The binder covered a patch of a Mur ligase C-terminal domain-containing protein from Alphaproteobacteria, where an exposed strand and its adjoining loop were flanked by helices bearing charged side chains. The binder was a nanobody, numbered here sequentially along its chain. All structures and outcomes were model predictions, and none was tested experimentally.

Target sequence: MKNSLAVLACLSALGVDIMRSLPALARVSAPAGRGARTLFDTPDGPILLIDESYNANPASVRAALAAMATTPREAYPRRVAVLGDMLELGQAAADLHRGLKDAIDAAGVDLVLACGPQMRLLFDGLTPGQRGAWAETSLALVEALIDTVRPGDVVMIKGSLGTNMAPLLAALMARFRPARSGG

Starting nanobody sequence: QVQLVESGGGLVQAGGSLRLSCAASRRTDSRYAMAWFRQAPGKEREFVAKITSRGGRTTYGDSVKGRFTISRDKGKNTVYLQMDSLKPEDTAVYYCAAQEGGYLEVSEEDFDYWGQGTQVTVSS

Predicted structure:
Amino acid sequence: MKNSLAVLACLSALGVDIMRSLPALARVSAPAGRGARTLFDTPDGPILLIDESYNANPASVRAALAAMATTPREAYPRRVAVLGDMLELGQAAADLHRGLKDAIDAAGVDLVLACGPQMRLLFDGLTPGQRGAWAETSLALVEALIDTVRPGDVVMIKGSLGTNMAPLLAALMARFRPARSGG
Amino acid sequence: QVQLVESGGGLVQAGGSLRLSCAASRRTDSRYAMAWFRQAPGKEREFVAKITSRGGRTTYGDSVKGRFTISRDKGKNTVYLQMDSLKPEDTAVYYCAAQEGGYLEVSEEDFDYWGQGTQVTVSS
Repeated sequence: MKNSLAVLACLSALGVDIMRSLPALARVSAPAGRGARTLFDTPDGPILLIDESYNANPASVRAALAAMATTPREAYPRRVAVLGDMLELGQAAADLHRGLKDAIDAAGVDLVLACGPQMRLLFDGLTPGQRGAWAETSLALVEALIDTVRPGDVVMIKGSLGTNMAPLLAALMARFRPARSGG
Repeated sequence: QVQLVESGGGLVQAGGSLRLSCAASRRTDSRYAMAWFRQAPGKEREFVAKITSRGGRTTYGDSVKGRFTISRDKGKNTVYLQMDSLKPEDTAVYYCAAQEGGYLEVSEEDFDYWGQGTQVTVSS
């Protein structure tokens, strides 16, 4: 992941036509938990998973929400954010979690699934239509996630490493089949 | 902003069955998680069963798991509690409650709307 932006910058500095380089760069995938994208190909349409689950702080959550918002509504009509507690925020934690509401609204997020006591504070402030599910732990959220995700969804998963969002990723991988080219 | 009315309570012998109904003043199937609580004389209110606002996922208290079933009548404003294999310790006033959103944990404080209750008495 860190090398993809550096490669583009180097190509631009050397006068390489970035547009001709884009197909080769599209094959470079982001690392797991740092923006990796997985396409699930279902009989009723695609599901896009954006794995931002390596860690979380307020700036990175806001950036991940903004990035998810760049997905086209024609291909992915519903935006689902799956958020776990941001850890190590000290006394500002409650306000920083509540404050994500403005970024969720700006990103056009349709549903939020959330886990952790701090994310409860964000969840409390959502509109009824935005509330997908809240649980105390990521593991307790697994069945709700599987029941919620459907064809047409773009799903972004993010939380601090210590919040352990991995069960949610594993559950989606087990429930849906990643798409494979050359099939 | 939703009114809840329970019905179906009564006297039943141990081992019997009873079905409670909770009529809501509006549709609940996409907006409200619905739950049943009960309170026996001299005891604190106890969680019985919950059905989520989306997906219809159900959760049960340990003392009723396997014997009671919560369900929602899709297209209507009614939630049911089917109570089978009733025991004298199930004797209580049963309350229907509603909560906005998708909270999967259960706590009495999280429910904003409550019915008046219906008495269930299980005789030995």

Initially, the binder's CDR3 loop paired with the backbone of target Trp134 through Gly102 and Leu104, and reached target Arg120 through Tyr103 and Asp110. In CDR2, Arg54 hydrogen-bonded to the target backbone at Gly129 and Arg131, while Arg57 formed salt bridges with target Glu143 and Asp147. Each candidate carried substitutions in the template, the best binder up to that point.

Predicted binding strength for the Glu105Thr candidate was higher than for the template. In CDR3, Glu105 had hydrogen-bonded to the backbone of target Glu136, but the two negative charges lay close together. Threonine gave up that bond and still rested against target Trp134, suggesting that relief of repulsion outweighed the loss. This candidate became the template.

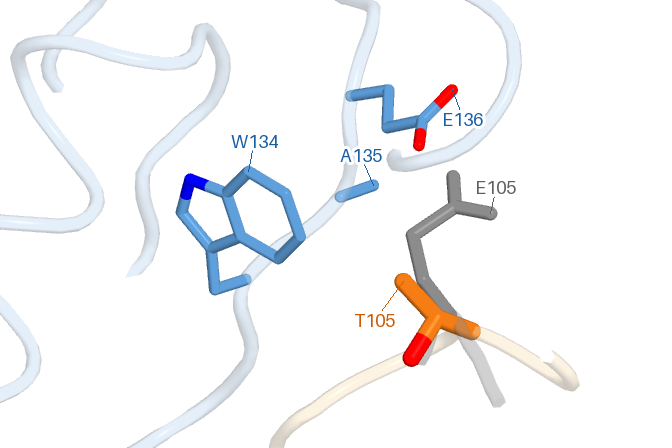
Glu105Thr beside target Trp134 and Glu136, with the old side chain gray, the new one orange and target residues blue. These views use one predicted model apiece and draw its polar contacts as dashes; the text follows the consensus of the predictions, so the two can differ.

With Leu104Val installed, the nanobody was predicted to be an equivalent binder. The shorter valine kept the backbone bond to target Trp134 and packing on Trp134 and Ala135. It lost target Ala133, and binder Thr105 lost Trp134, apparently at little net cost. The template stood.

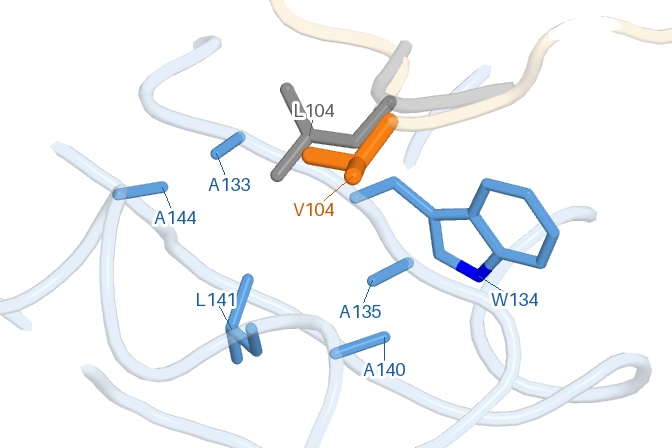
Leu104Val near target Ala133, Trp134 and Ala135.

Per the model, Gly102Glu, Leu104Ile and Thr105Gly together greatly boosted affinity. Glu102 added a backbone bond to target Gly132 and packed on Ala133, which Ile104 no longer reached, while Gly105 made no lasting contact. Binder Arg54 and Glu100 gained packing on target Thr148 and Pro128, respectively. Longer backbone pairing may have helped, although no single substitution could be credited. All three entered the template.

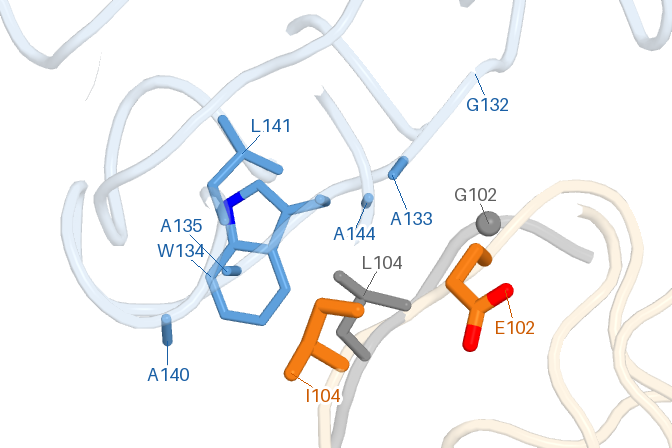
Leu104Ile and Gly102Glu along target Gly132 to Ala135.

For Arg57His, Glu100Trp and Asp110Tyr combined, predicted binding deteriorated sharply. His57 touched target Glu143 and hydrogen-bonded to Asp147, but lacked arginine's salt bridges. Trp100 added contact with target Arg131. Tyr110 lay against target Arg120 and Trp134, leaving binder Glu109 to pair with Arg120, and Arg54 left Thr148. The added aromatic packing seemingly could not offset these losses.

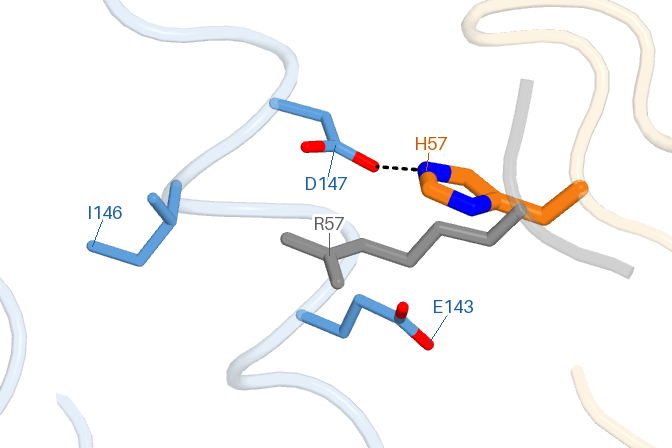
Arg57His beside target Glu143 and Asp147.

With Gly55Ser in place, modelled binding was much weaker than for the template. This CDR2 glycine had only grazed target Asp147, whereas serine packed and hydrogen-bonded there, and binder Arg54 lost target Thr148. The contacts hardly explained so large a decline; the loop may have needed glycine's backbone freedom.

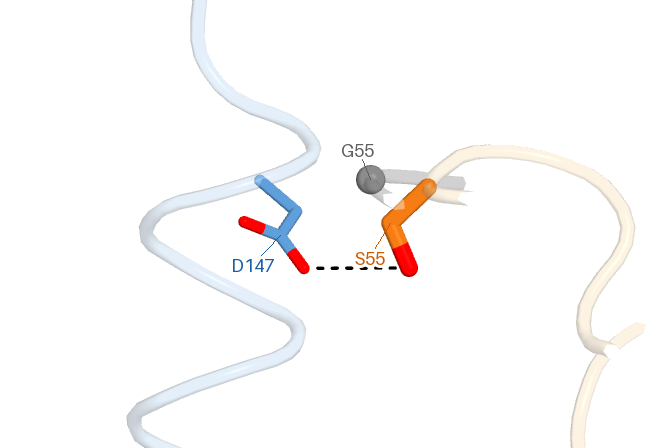
Gly55Ser next to target Asp147.

Computed binding strength for the candidate with Glu100Ser, Tyr103Asn and Asp110Glu was far lower, and it could not be placed reliably on the target. Tyr103 had packed on target Arg120, Phe123 and Trp134 and hydrogen-bonded to Asp124. Losing its ring was a plausible cause, though inseparable from altering the residues that met target Pro128 and Arg120.

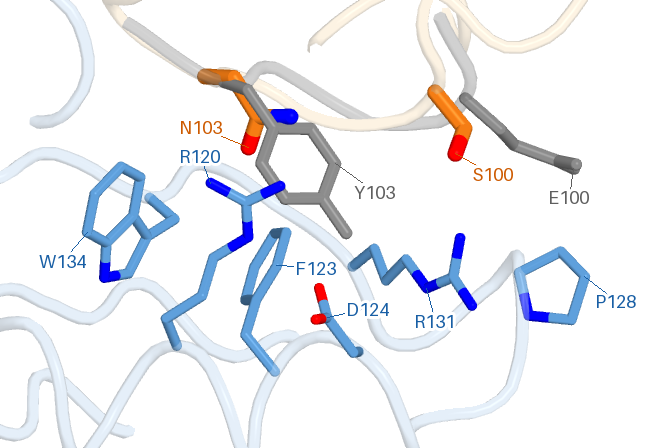
Tyr103Asn and Glu100Ser near target Phe123, Pro128 and Trp134, superimposed on the template's pose.

With Gly55Arg, Glu102Arg and Tyr103Gly installed, the nanobody was expected to be a markedly inferior binder. No dependable complex emerged. The substitutions crowded a glycine site, reversed a charge beside the target strand and removed the tyrosine ring, and any of these could have contributed.

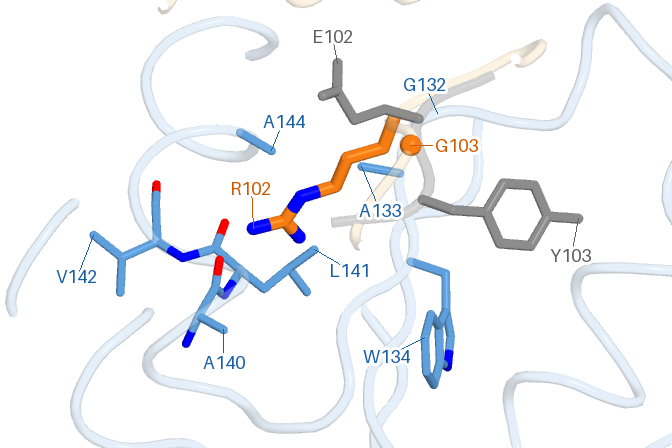
Glu102Arg and Tyr103Gly near target Gly132 to Trp134, superimposed on the template's pose.

According to the model, Arg31Ile lowered affinity. The CDR1 arginine had merely brushed target Pro128, and isoleucine found no stable partner. So marginal a contact left the decline largely unexplained.

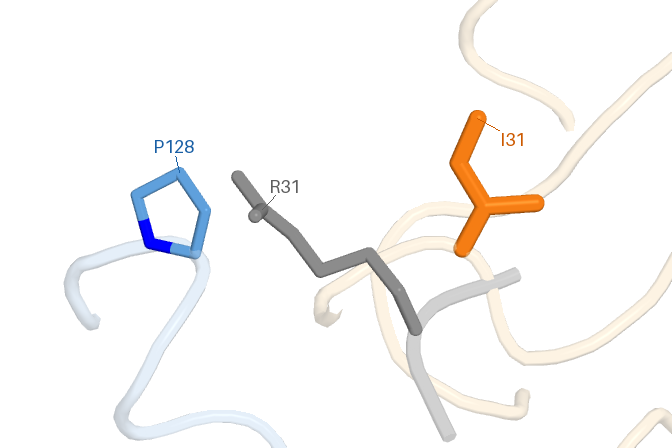
Arg31Ile near target Pro128.

For Gly101Lys, computed binding deteriorated. The CDR3 glycine had scarcely met target Arg131 and Gly132, whereas lysine packed on Asp124 and Arg131. Binder Glu100 exchanged target Pro128 for a salt bridge with Arg131, and Arg54 exchanged Thr148 for hydrogen bonds to the Gly129 and Arg131 backbone. Glu102 lost its bond to target Gly132, suggesting that the added bulk disturbed the strand pairing.

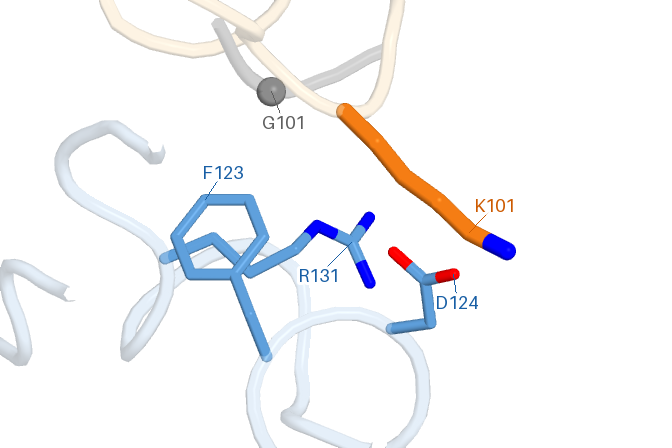
Gly101Lys near target Asp124 and Arg131, with the earlier binder superimposed on the new pose.

With Arg57Asn in place, predicted binding was much weaker. Asparagine hydrogen-bonded to target Glu143 and Asp147 but lost the salt bridges and packing. This acidic pair appeared to need a long, positively charged partner, consistent with the earlier histidine candidate.

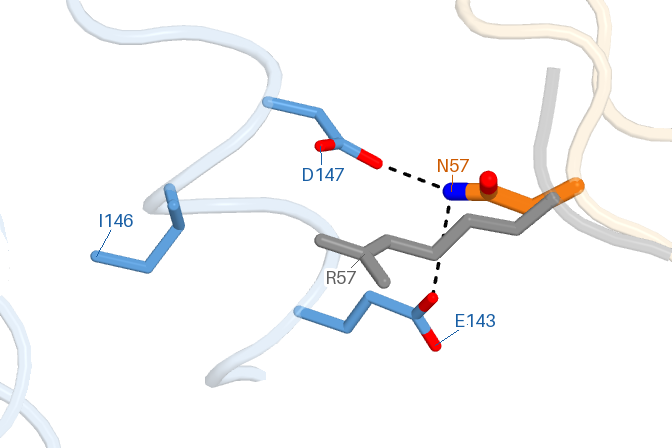
Arg57Asn facing target Glu143 and Asp147.

Modelled binding strength for the Ile104Trp candidate was far below the template's, and its placement was uncertain. Isoleucine had fitted against target Trp134 and Ala135, where an indole ring was probably too large to preserve the backbone pairing.

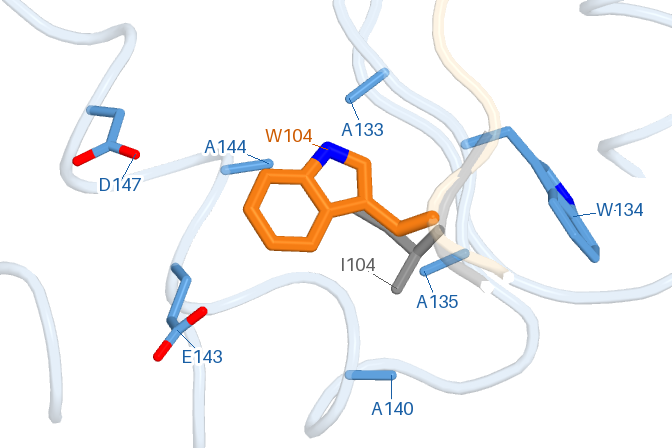
Ile104Trp near target Trp134, Ala135 and Ala144.

With Gly55Lys, Glu100Asp and Ile104Lys installed, the nanobody was predicted to be a far poorer binder, without a trustworthy binding mode. Lysines replaced a sensitive glycine and a nonpolar contact with the target strand, while aspartate shortened the side chain on target Pro128. Their separate costs were unknown.

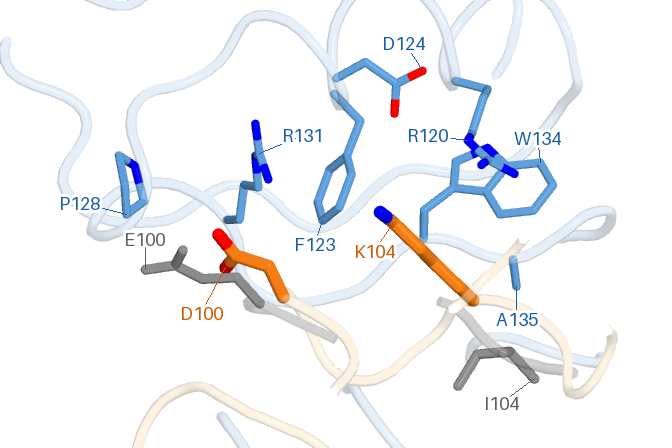
Ile104Lys and Glu100Asp near target Pro128, Trp134 and Ala135, superimposed on the template's pose.

Per the model, Tyr103Lys reduced affinity. Lysine still lay against target Arg120, Phe123 and Trp134 and formed a salt bridge with Asp124. However, its charge approached Arg120, and binder Ile104 stopped packing on Trp134. A neutral aromatic ring seemed better suited to this mixed surface.

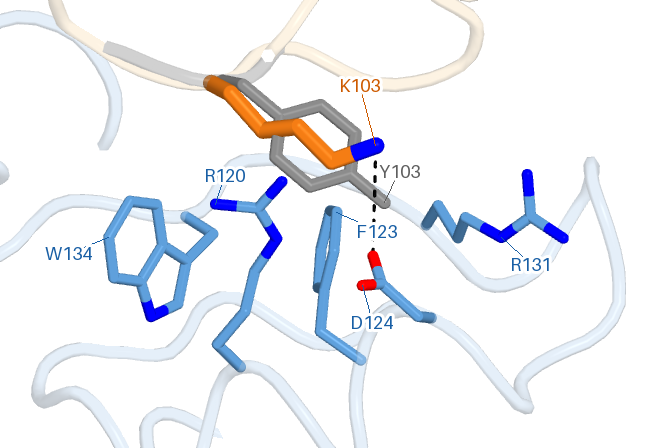
Tyr103Lys among target Arg120, Phe123, Asp124 and Trp134.

For Gly55Tyr, Gly101Asp and Tyr103His together, expected binding deteriorated severely, and no convincing complex was obtained. Both glycines, which had lightly touched the target, gained side chains, and the ring against target Phe123 and Trp134 shrank. Each position had already proved sensitive alone, so none could be singled out.

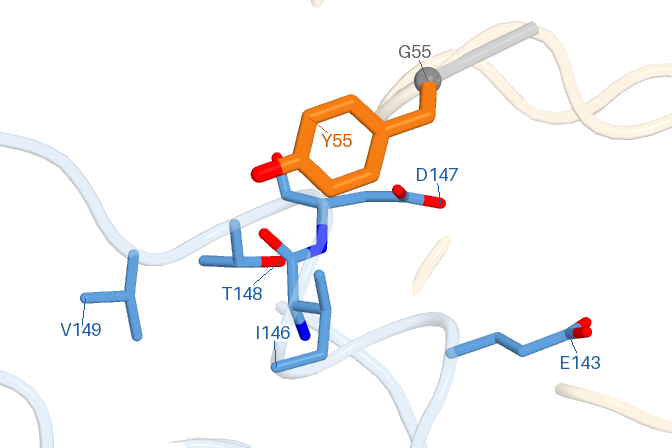
Gly55Tyr near target Asp147 and Thr148, superimposed on the template's pose.

With Ile104Val in place, predicted binding was stronger than for the template. Valine retained the backbone bond to target Trp134 and packing on Trp134 and Ala135, while binder Arg57 gained a hydrogen bond to the backbone of target Glu143. The smaller residue may have allowed closer seating. Valine had merely matched leucine earlier, so its advantage may have depended on the residue replaced or on its neighbours. This candidate became the template.

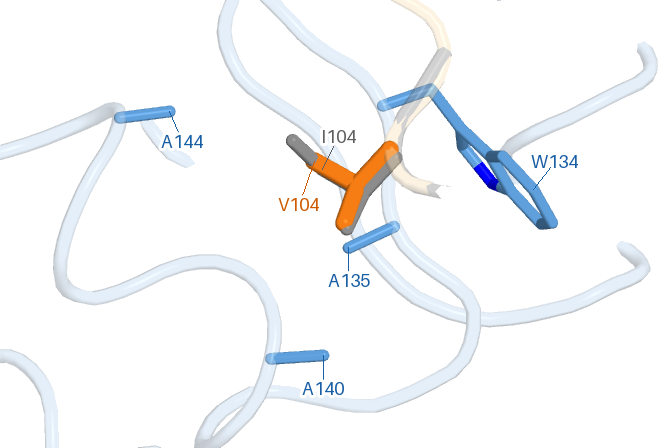
Ile104Val beside target Trp134 and Ala135.

Computed binding strength for the candidate with Arg31Gln, Glu102Asp and Val104Pro was far lower, and its position on the target was unresolved. Proline lacks the amide hydrogen used in strand pairing and could have broken the bond to target Trp134. Shortening Glu102 at target Ala133 or replacing Arg31 may also have mattered.

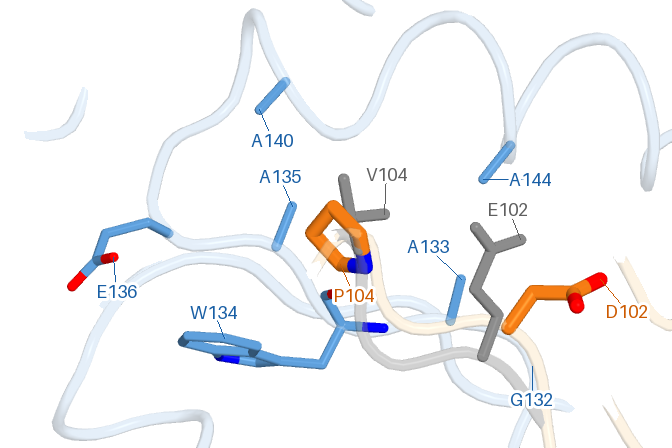
Glu102Asp and Val104Pro along target Gly132 to Ala135, superimposed on the template's pose.

With Arg54Lys installed, the nanobody was expected to be an inferior binder. Arginine had packed on target Leu111 and Thr148, despite the nearby positive charge of Arg78. Lysine kept only Thr148, suggesting that arginine's broader contact was worth some repulsion.

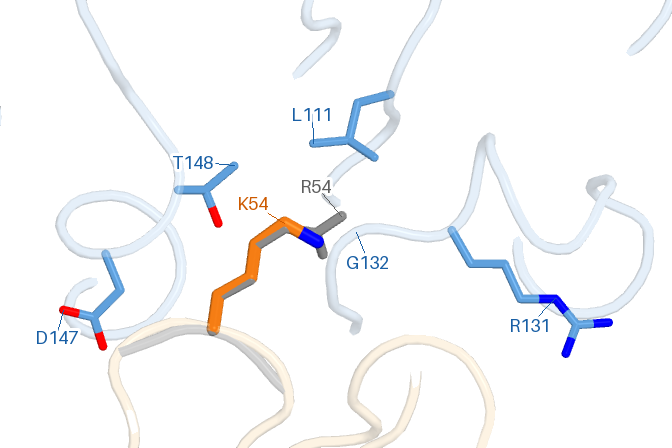
Arg54Lys near target Leu111 and Thr148.

The best design was therefore the Ile104Val candidate, which differed from the start by Gly102Glu, Leu104Val and Glu105Gly. It had a confidently modelled interface and was predicted to bind far better than the starting nanobody.

Final nanobody sequence: QVQLVESGGGLVQAGGSLRLSCAASRRTDSRYAMAWFRQAPGKEREFVAKITSRGGRTTYGDSVKGRFTISRDKGKNTVYLQMDSLKPEDTAVYYCAAQEGEYVGVSEEDFDYWGQGTQVTVSS

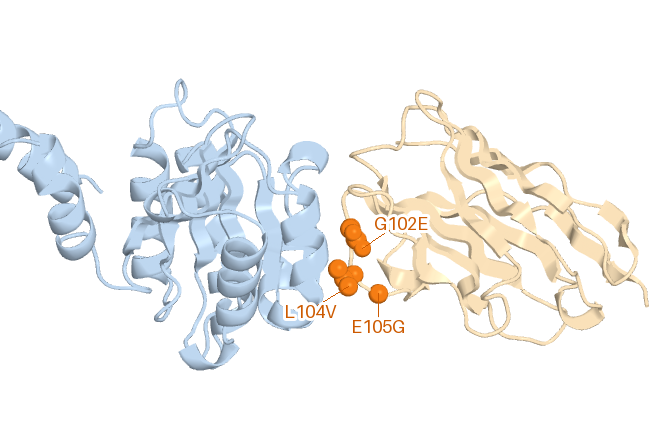
The final complex, with the target pale blue, the binder pale orange and side chains differing from the start as orange spheres.

Overall, the predictions favored a CDR3 that paired with the target backbone at Gly132 and Trp134 through binder Glu102 and a compact, nonpolar residue at 104, preferably valine. They favored tyrosine at 103 against target Arg120, Phe123, Asp124 and Trp134, and arginines at 57 for target Glu143 and Asp147 and at 54 for Leu111 and Thr148. Binder Arg31 was also worth retaining, while Glu100 on target Pro128 and Asp110 on Arg120 were kept but never varied alone. The predictions disfavored side chains at binder glycines 55 and 101, a bulky ring at 104, lysine at 103 and negative charge at 105, even where these offered additional contacts.